# Side-chain swaps in an antibody Fv against a HigA2-like protein

An arginine on one helix of the target sits at the meeting point of two heavy-chain loops of the starting antibody Fv. The target is a HigA2-like helix-turn-helix domain-containing protein, possibly represented here by a single domain. All structures and binding outcomes come from computation, and none is measured.

Target: MRFKHESLMKVKKILMTRVSYIINLQIRNGEKAVDLSTKYNINPTTISELKHQKLEKMSLDRLITCADKMGLEYSIGITNFNGYKTVDISLPKYDNDPVIRQIDMKRHQHKHDSSNKVTTRAV

Starting binder: VH: QVQLQQSGAELAKPGASVNLSCKASGYDFTIYDMHWVKQRPGQGLEWIGYIDADLGVASYNQQFKDKATLTADKSSSTAYMQLSRLTYEDSSVYYCARFIHPLYIWEDEESVWGTGTTVTVSS VL: DVLMTQIPLSLPVSLGDQASISCRSSQNLTFLNLDSALEWYLQKPGQSPKLLIYKASNRYSGVPDRFSGSGSGTDFTLKISRVEAEDLGVYYCFQNFQLPYTFGSGTKLEIK

Here is the predicted structure of the unmutated complex.
């Protein structure tokens, strides 16, 4: 049996959203796309696609590779039920994501108090 | 204070091209995409596309893919839109805008629109 | 593309009335772990659009508390508890959930 198309697209959307959020969080903190490309060993074209959630240009296997290079925690499960397979993904909540927390901690550690603006993540 | 200063009104003949500009001030131009929006007289808003000021990469609504060309100059913090092969249907007000990020990275992000540039196409 | 349907297209009111504007999207605008990517704008005559509500229900800075947004998924509502003269103009809902971004057709709030 083949995977249901909509369950694969849902997983892809969920993972892309997390990856894109992490990329854009760093850009908002002042990092440039070229620096992120070097940091994660992800070419600049792919960084652009992740930054802008170009879902149609990104296969799930490429997206998983990017997530691994970025050190994301997630799990993917396959459920076989009623003669077809579905795929699901589990990720930490945004407030509990270790990668997001690491980025926030580094930012606070490296900024001068007089030049530092208080920032909050969207909840 | 974040401001977007748009170039003055344009009068053009059918078949010509015009170049519109949008100068940004009060923020790091490379952190945010610049969006462009069309409004025909007495009508609603249409999203044209964006330019990524860091990467120089544009993305377009399919309706405008053969009409608009979006670019950015980092050194002057200025975004540009060229409208080509003008027709009477291109007579509109054109806005540049900085949107709140769709993933809502920061709670205190500003929504800023230019005052608009009127383009009139007549023979 | 995400189709955004606004109702009504025209909403005549008297000053002091409550007003309610509906917006329906052709696709769910809610991320599983984030809020809805739905915004409300007001465009007064001769002016650029101004943001009122983001994330379906959050008032943008400086927006009076008589404006409130609600809804999730595909159905969203903007309410004005007591309409004032400065509230007149055209209201647009806007989705930034996926490209291309799309606006609703607009609702003109006007005096009876």
């Amino acid at each position: 049996m083949r995977f249901k198309h909509e369950s694969l697209m849902k997983v892809k959307k969920i993972l892309m959203t997390r990856v894109s959020y992490i990329i854009n969080l760093q850009i908002r903190n002042g990092e440039k796309a070229v620096d992120l490309s070097t940091k994660y060993n992800i070419n600049p074209t792919t960084i652009s696609e992740l930054k802008h959630q170009k879902l149609e240009k990104m296969s799930l296997d490429r997206l998983i590779t990017c997530a691994d290079k970025m050190g994301l925690e997630y799990s993917i499960g396959i459920t076989n039920f009623n003669g077809y397979k579905t795929v699901d993904i589990s990720l930490p909540k945004y407030d509990n994501d270790p990668v997001i927390r690491q980025i926030d901690m580094k930012r606070h550690q490296h900024k001068h108090d007089s030049s530092n603006k208080v920032t909050t993540r969207a909840v | 204070q974040v401001q977007l200063q748009q170039s003055g009104a344009e009068l053009a003949k059918p078949g010509a091209s015009v170049n519109l500009s949008c100068k940004a001030s009060g923020y790091d131009f490379t952190i945010y995409d610049m969006h462009w929006v069309k409004q025909r007289p007495g009508q609603g808003l249409e999203w044209i596309g964006y330019i990524d000021a860091d990467l120089g990469v544009a993305s377009y609504n399919q309706q405008f893919k053969d009409k608009a060309t979006l670019t950015a100059d980092k050194s002057s913090s200025t975004a540009y839109m060229q409208l080509s092969r003008l027709t009477y249907e291109d007579s509109s007000v054109y806005y540049c805008a900085r949107f709140i990020h769709p993933l809502y990275i920061w709670e205190d992000e500003e929504s800023v629109w230019g005052t608009g540039t009127t383009v009139t196409v007549s023979s | 593309d995400v189709l955004m349907t606004q109702i009504p297209l025209s909403l005549p009111v008297s000053l002091g009335d409550q007003a309610s504007i509906s917006c329906r999207s052709s696709q769910n605008l809610t991320f599983l772990n984030l809020d809805s990517a739905l915004e409300w704008y007001l465009q007064k005559p001769g002016q650029s659009p101004k943001l009122l509500i983001y994330k379906a229900s959050n008032r943008y800075s400086g927006v009076p508390d008589r404006f409130s947004g609600s809804g999730s998924g595909t159905d969203f509502t903007l309410k004005i508890s007591r309409v004032e003269a400065e509230d007149l103009g055209v209201y647009y809902c806007f989705q930034n959930f996926q490209l291309p971004y799309t606006f609703g057709s607009g609702t003109k709030l006007e005096i009876k």

Binder residues carry H: or L: for the heavy or light chain, while target residues have no prefix. Numbering is sequential along each chain, not by an antibody scheme.

The arginine, R28, is surrounded by CDR-H1 and CDR-H3. CDR-H2 faces K51, H52 and K54, and the light chain meets K13, I14, T17 and Y94. Each variant is built on and compared with the reference, the best design so far, which changes only where stated.

## The light-chain edge and the flanks of R28

For this binder, H:W106→F, L:L34→G and L:F97→L together are predicted to hinder binding severely. In CDR-H3, the smaller ring keeps R28 but loses T119. The CDR-L1 glycine gives up Y94, the CDR-L3 leucine gives up K13, and the binder shifts. Each swap removes nonpolar surface, but this variant cannot apportion the loss.

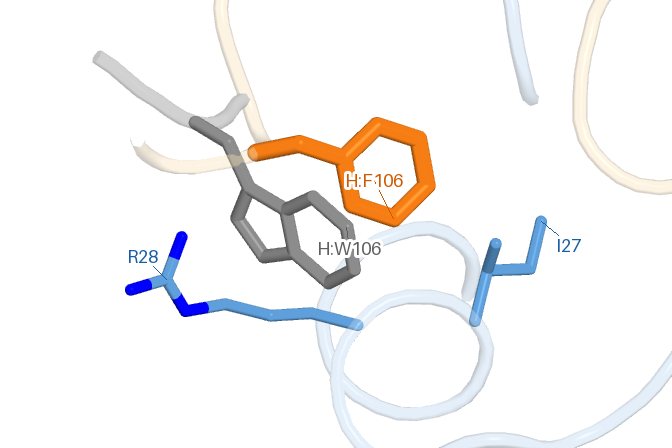
H:W106→F near target I27 and R28, with the old binder laid onto the new pose; in close-ups the old side chain is gray, the new one orange and target residues blue. These views use one predicted model apiece and draw its polar contacts as dashes; some don't hold up in repeat predictions, and the text doesn't count them.

With L:L34→G alone, the modelled hold on the target loosens greatly, and no reliable pose emerges. Leucine rests against the ring of Y94, whereas glycine has no side chain and probably loosens CDR-L1. This swap could by itself account for the previous result.

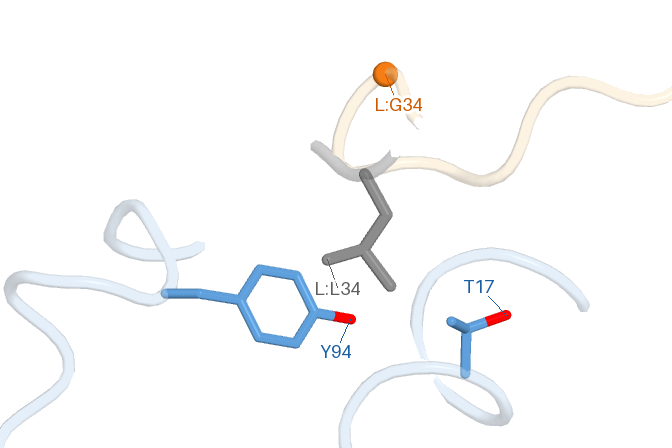
L:L34→G near target T17 and Y94, with the variant laid onto the earlier pose.

The predicted interface after H:T30→N is much less stable, leaving the binder's placement uncertain. This CDR-H1 threonine hydrogen-bonds to K32 in a target loop. Asparagine is also polar, so threonine's particular reach or branched shape may matter.

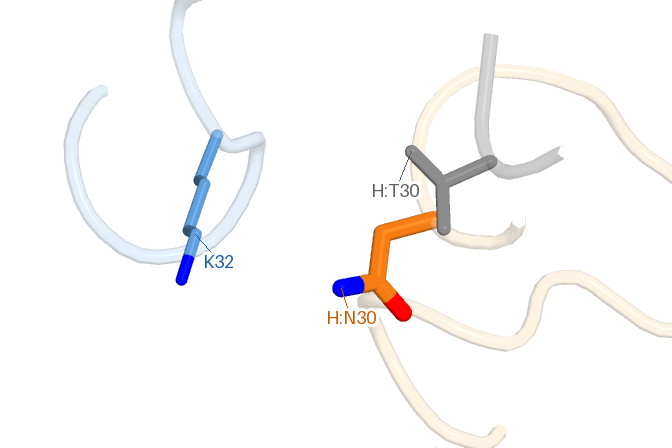
H:T30→N beside target K32.

H:E109→M is expected to make the Fv bind far worse, and no dependable complex is obtained. The CDR-H3 glutamate lies along R28 and forms a salt bridge with it. Methionine has similar length but no charge, which suggests that the charge pairing is important.

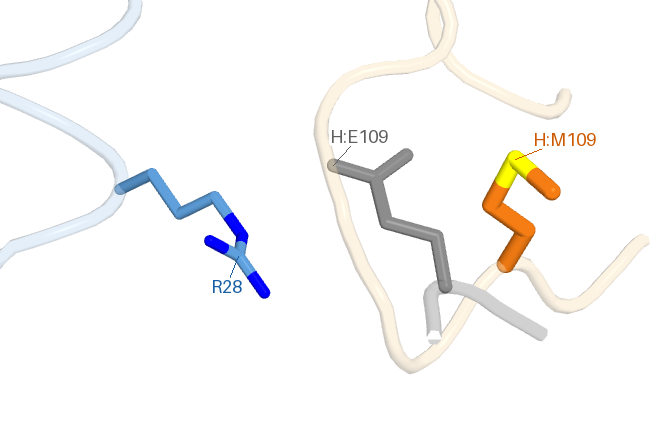
H:E109→M beside target R28.

For the H:D52→S, H:I105→V and L:F97→Y variant, computed affinity is far below that of the reference. Serine cannot reproduce the CDR-H2 salt bridge to K51. Valine shortens a CDR-H3 side chain that covers Y21, N24, L25 and R28, and tyrosine adds a hydroxyl to the ring against K13. Without a trustworthy pose, these effects cannot be separated.

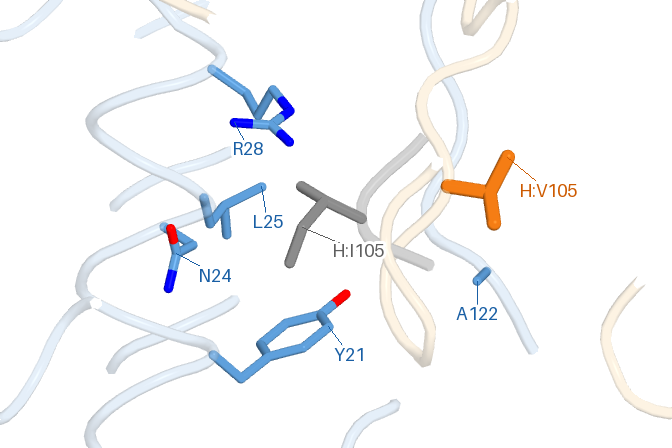
H:I105→V near target Y21, N24, L25 and R28, with the variant laid onto the earlier pose.

Combining H:Y104→G, H:S111→V and L:F31→W is predicted to hinder binding greatly. Neither CDR-H3 position has a steady contact before or after. The bulkier CDR-L1 ring keeps K13 but trades T17 for Q53 and L55, while the binder moves and H:I31 and H:Y32 leave R28. Added bulk or a floppier CDR-H3 could be responsible.

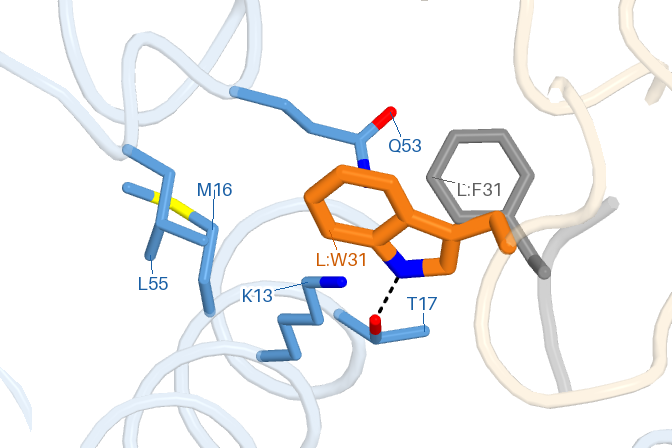
L:F31→W near target K13, T17, Q53 and L55, with the old binder laid onto the new pose.

With H:Y32→H, L:L34→V and L:F97→L, the modelled hold loosens. Histidine loses the CDR-H1 tyrosine's contact with R28, and valine falls short of Y94, although leucine keeps K13 this time. In the shifted pose H:I31 and H:H101 also stop packing against R28, so a less enclosed arginine may contribute.

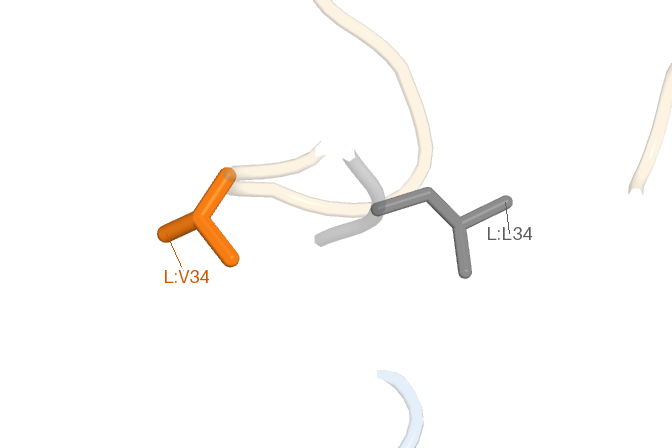
L:L34→V, with the old binder laid onto the new pose and no target residue close enough to draw.

After H:D33→K, H:I105→F and L:F31→I, the predicted interface is far less stable and has no well-defined geometry. The CDR-H1 aspartate hydrogen-bonds to H52, and lysine reverses its charge near a lysine-rich patch. Repulsion is plausible, but so is a poor fit of the new ring against the R28 helix or of isoleucine against K13 and T17.

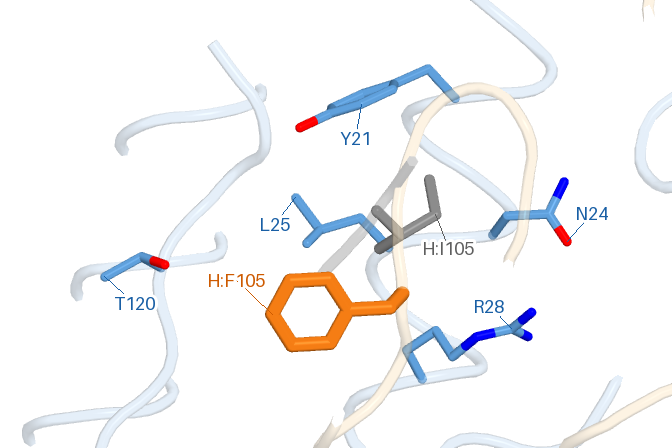
H:I105→F near target Y21, N24, L25 and R28, with the variant laid onto the earlier pose.

## CDR-H3 and its neighbours along the helix

H:D108→N is expected to make the Fv bind far worse. Neither side chain touches the target steadily, and the neighbouring H:E107 even gains a hydrogen bond to T119. The contacts do not explain this result.

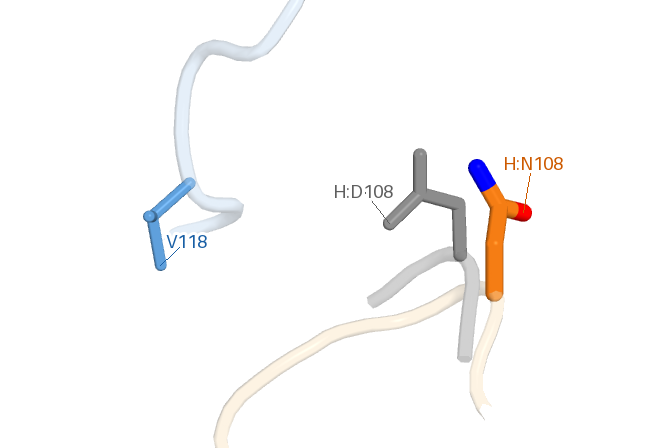
H:D108→N near target V118.

For H:W106→F with L:F31→Y and L:L34→I, computed affinity is lower than that of the reference. The new tyrosine hydrogen-bonds to T17 and exchanges K13 for I14. However, phenylalanine loses T119, isoleucine loses Y94, and the H:I31 backbone bond to R28 disappears. The polar gain apparently does not offset these losses.

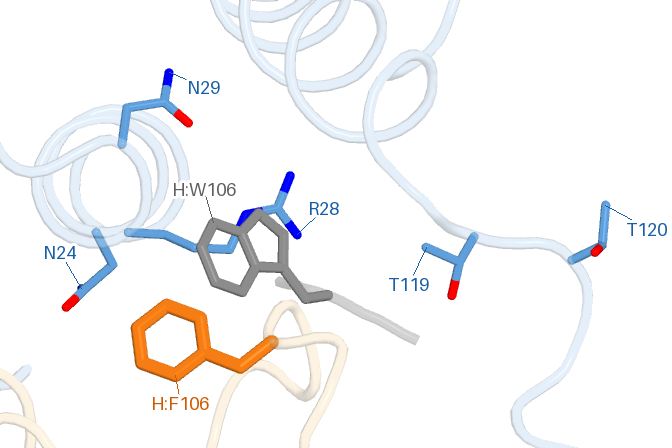
H:W106→F near target N24, R28, N29 and T119.

For this binder, H:Y104→I is predicted to help binding, and the variant becomes the reference. Tyrosine has no steady contact, whereas isoleucine lies against Y21, N24, L25 and R28, taking over the first three from H:I105. L:L34 also reaches Y21. A compact, branched hydrophobe seems to let CDR-H3 settle differently on the helix. In this reference, H:W106 touches L25, R28, N29 and R107, and H:E107 pairs with K111.

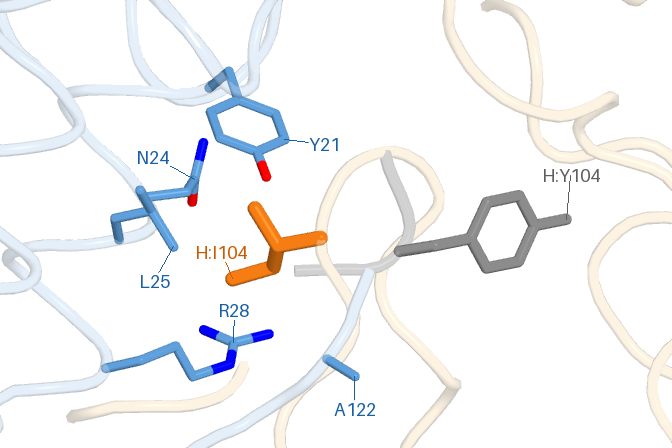
H:Y104→I near target Y21, N24, L25 and R28.

With H:W106→F, H:E109→D and L:L99→E, the modelled hold is essentially unchanged, and the swaps are not kept. Aspartate preserves the R28 salt bridge, consistent with charge mattering more than length there. In CDR-L3, glutamate turns a glancing contact into a salt bridge with K54. Phenylalanine gains V118 but loses L25 and N29, and the H:I31 backbone bond goes, so gains and losses may cancel.

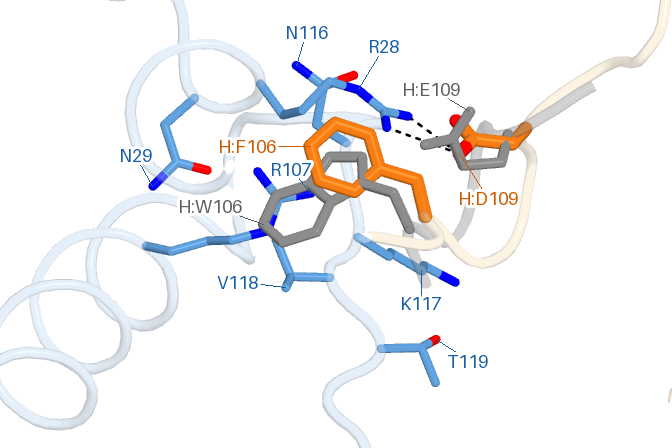
H:W106→F and H:E109→D near target R28, N29, R107 and V118.

The predicted interface after H:E107→P, L:L34→G and L:F97→L is much less stable, with no credible pose. Proline removes the charge paired with K111 and constrains the CDR-H3 backbone, while leucine replaces the ring against K13. The glycine, already costly alone, now removes a side chain touching both Y21 and Y94.

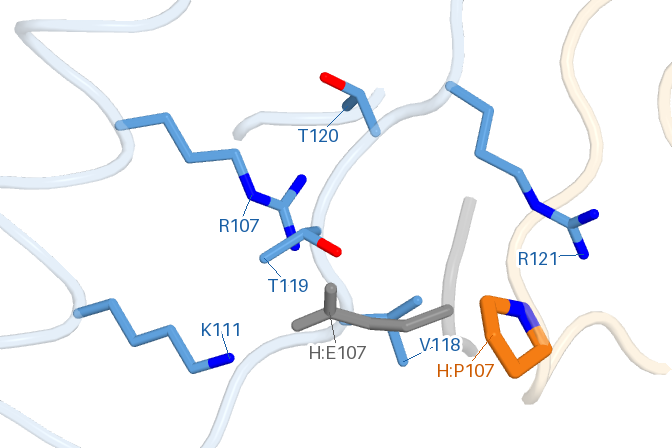
H:E107→P near target R107 and K111.

H:H101→T, H:E107→D and L:F31→R together are expected to make the Fv bind far worse, and its position is unresolved. The CDR-H3 histidine hydrogen-bonds to N24 and rests against R28, a span threonine may not cover. Aspartate shortens the reach to K111, and arginine brings positive charge toward K13. Any of these could contribute.

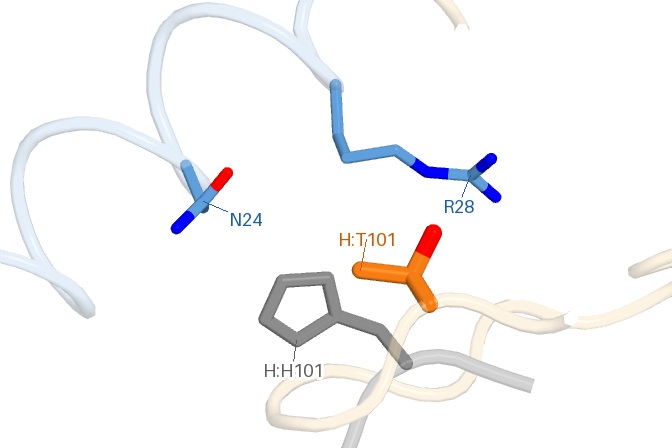
H:H101→T near target N24 and R28.

## The lysine patches and the rim of R28

For the H:I31→T, H:D108→N and L:L99→E variant, computed affinity is higher than that of the reference, so all three swaps carry forward. Threonine retains isoleucine's contacts with I27 and R28, including the backbone bond, and adds a hydrogen bond to K32. Glutamate again pairs with K54, which also bonds to H:Y50, while L:F31 leaves K13.

The new polar contacts plausibly explain the gain, although neither swap is isolated. H:N108 still has no steady contact. Its earlier penalty may be outweighed here or may depend on the surrounding loop.

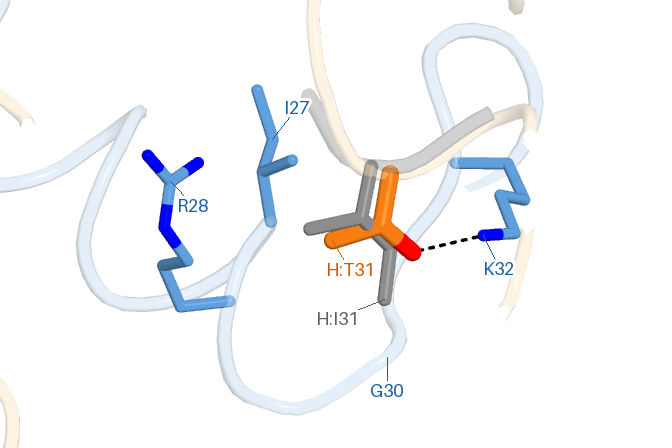
H:I31→T near target I27, R28 and K32.

For this binder, H:D52→N is predicted to hinder binding severely. Aspartate forms a salt bridge with K51 and lies against H52, whereas the similarly sized amide only grazes K51. The binder shifts, and H:T31 loses I27 and R28. The charge therefore appears to hold CDR-H2 in place, which also fits the earlier serine-containing variant.

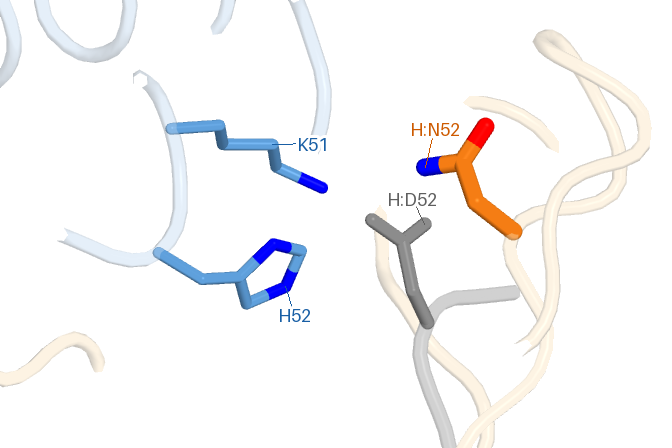
H:D52→N beside target K51 and H52.

With H:W106→K, the modelled hold is about the same, and the reference stays. Lysine gives up L25, N29 and R107 but still lies along R28 and hydrogen-bonds to its backbone. That bond may compensate for the lost packing, so a ring seems dispensable in this setting.

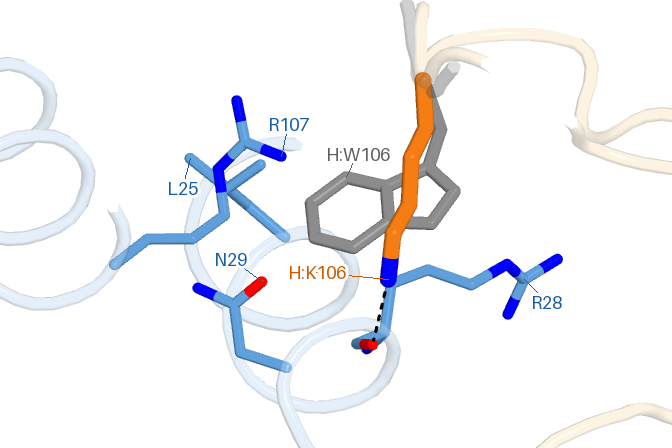
H:W106→K near target L25, R28, N29 and R107.

## The assembled interface

The best design carries H:I31→T, H:Y104→I, H:D108→N and L:L99→E. It is predicted to bind far better than the starting Fv, with a confidently modelled interface.

Final binder: VH: QVQLQQSGAELAKPGASVNLSCKASGYDFTTYDMHWVKQRPGQGLEWIGYIDADLGVASYNQQFKDKATLTADKSSSTAYMQLSRLTYEDSSVYYCARFIHPLIIWENEESVWGTGTTVTVSS VL: DVLMTQIPLSLPVSLGDQASISCRSSQNLTFLNLDSALEWYLQKPGQSPKLLIYKASNRYSGVPDRFSGSGSGTDFTLKISRVEAEDLGVYYCFQNFQEPYTFGSGTKLEIK

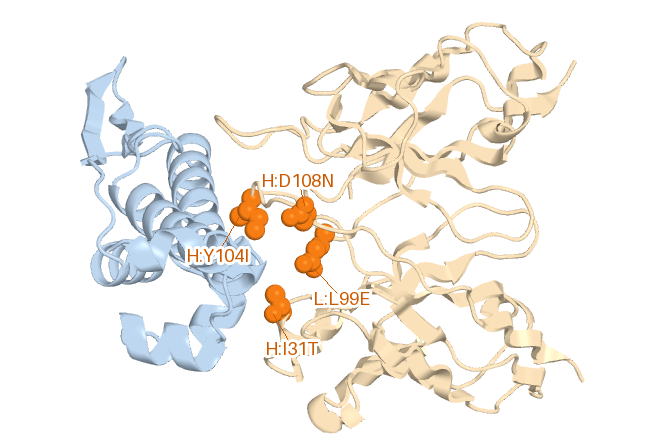
The final complex, with the target pale blue, the binder pale orange and side chains that differ from the start as orange spheres.

The predictions favor an enclosed R28, with an acid at H:109 and packing from H:T31, H:Y32 and H:H101. The adjoining helix surface at Y21, N24 and L25 suits a branched hydrophobe at H:104, and Y94 suits leucine at L:34. H:106 appears more permissive, accepting either tryptophan or lysine.

The surrounding basic residues favor acidic and hydroxyl partners. Single swaps support aspartate at H:52 for K51 and threonine at H:30 for K32. Threonine at H:31 for K32, glutamate at L:99 for K54 and glutamate at H:107 for R107 and K111 have support only from contacts and combined swaps.

The predictions disfavor neutralizing H:52 or H:109, placing asparagine at H:30 and stripping the side chain from L:34. New positive charge facing the target's lysines is also suspect, although it appears only alongside other swaps. Even a position without steady contacts, such as H:108, cannot be assumed free to change.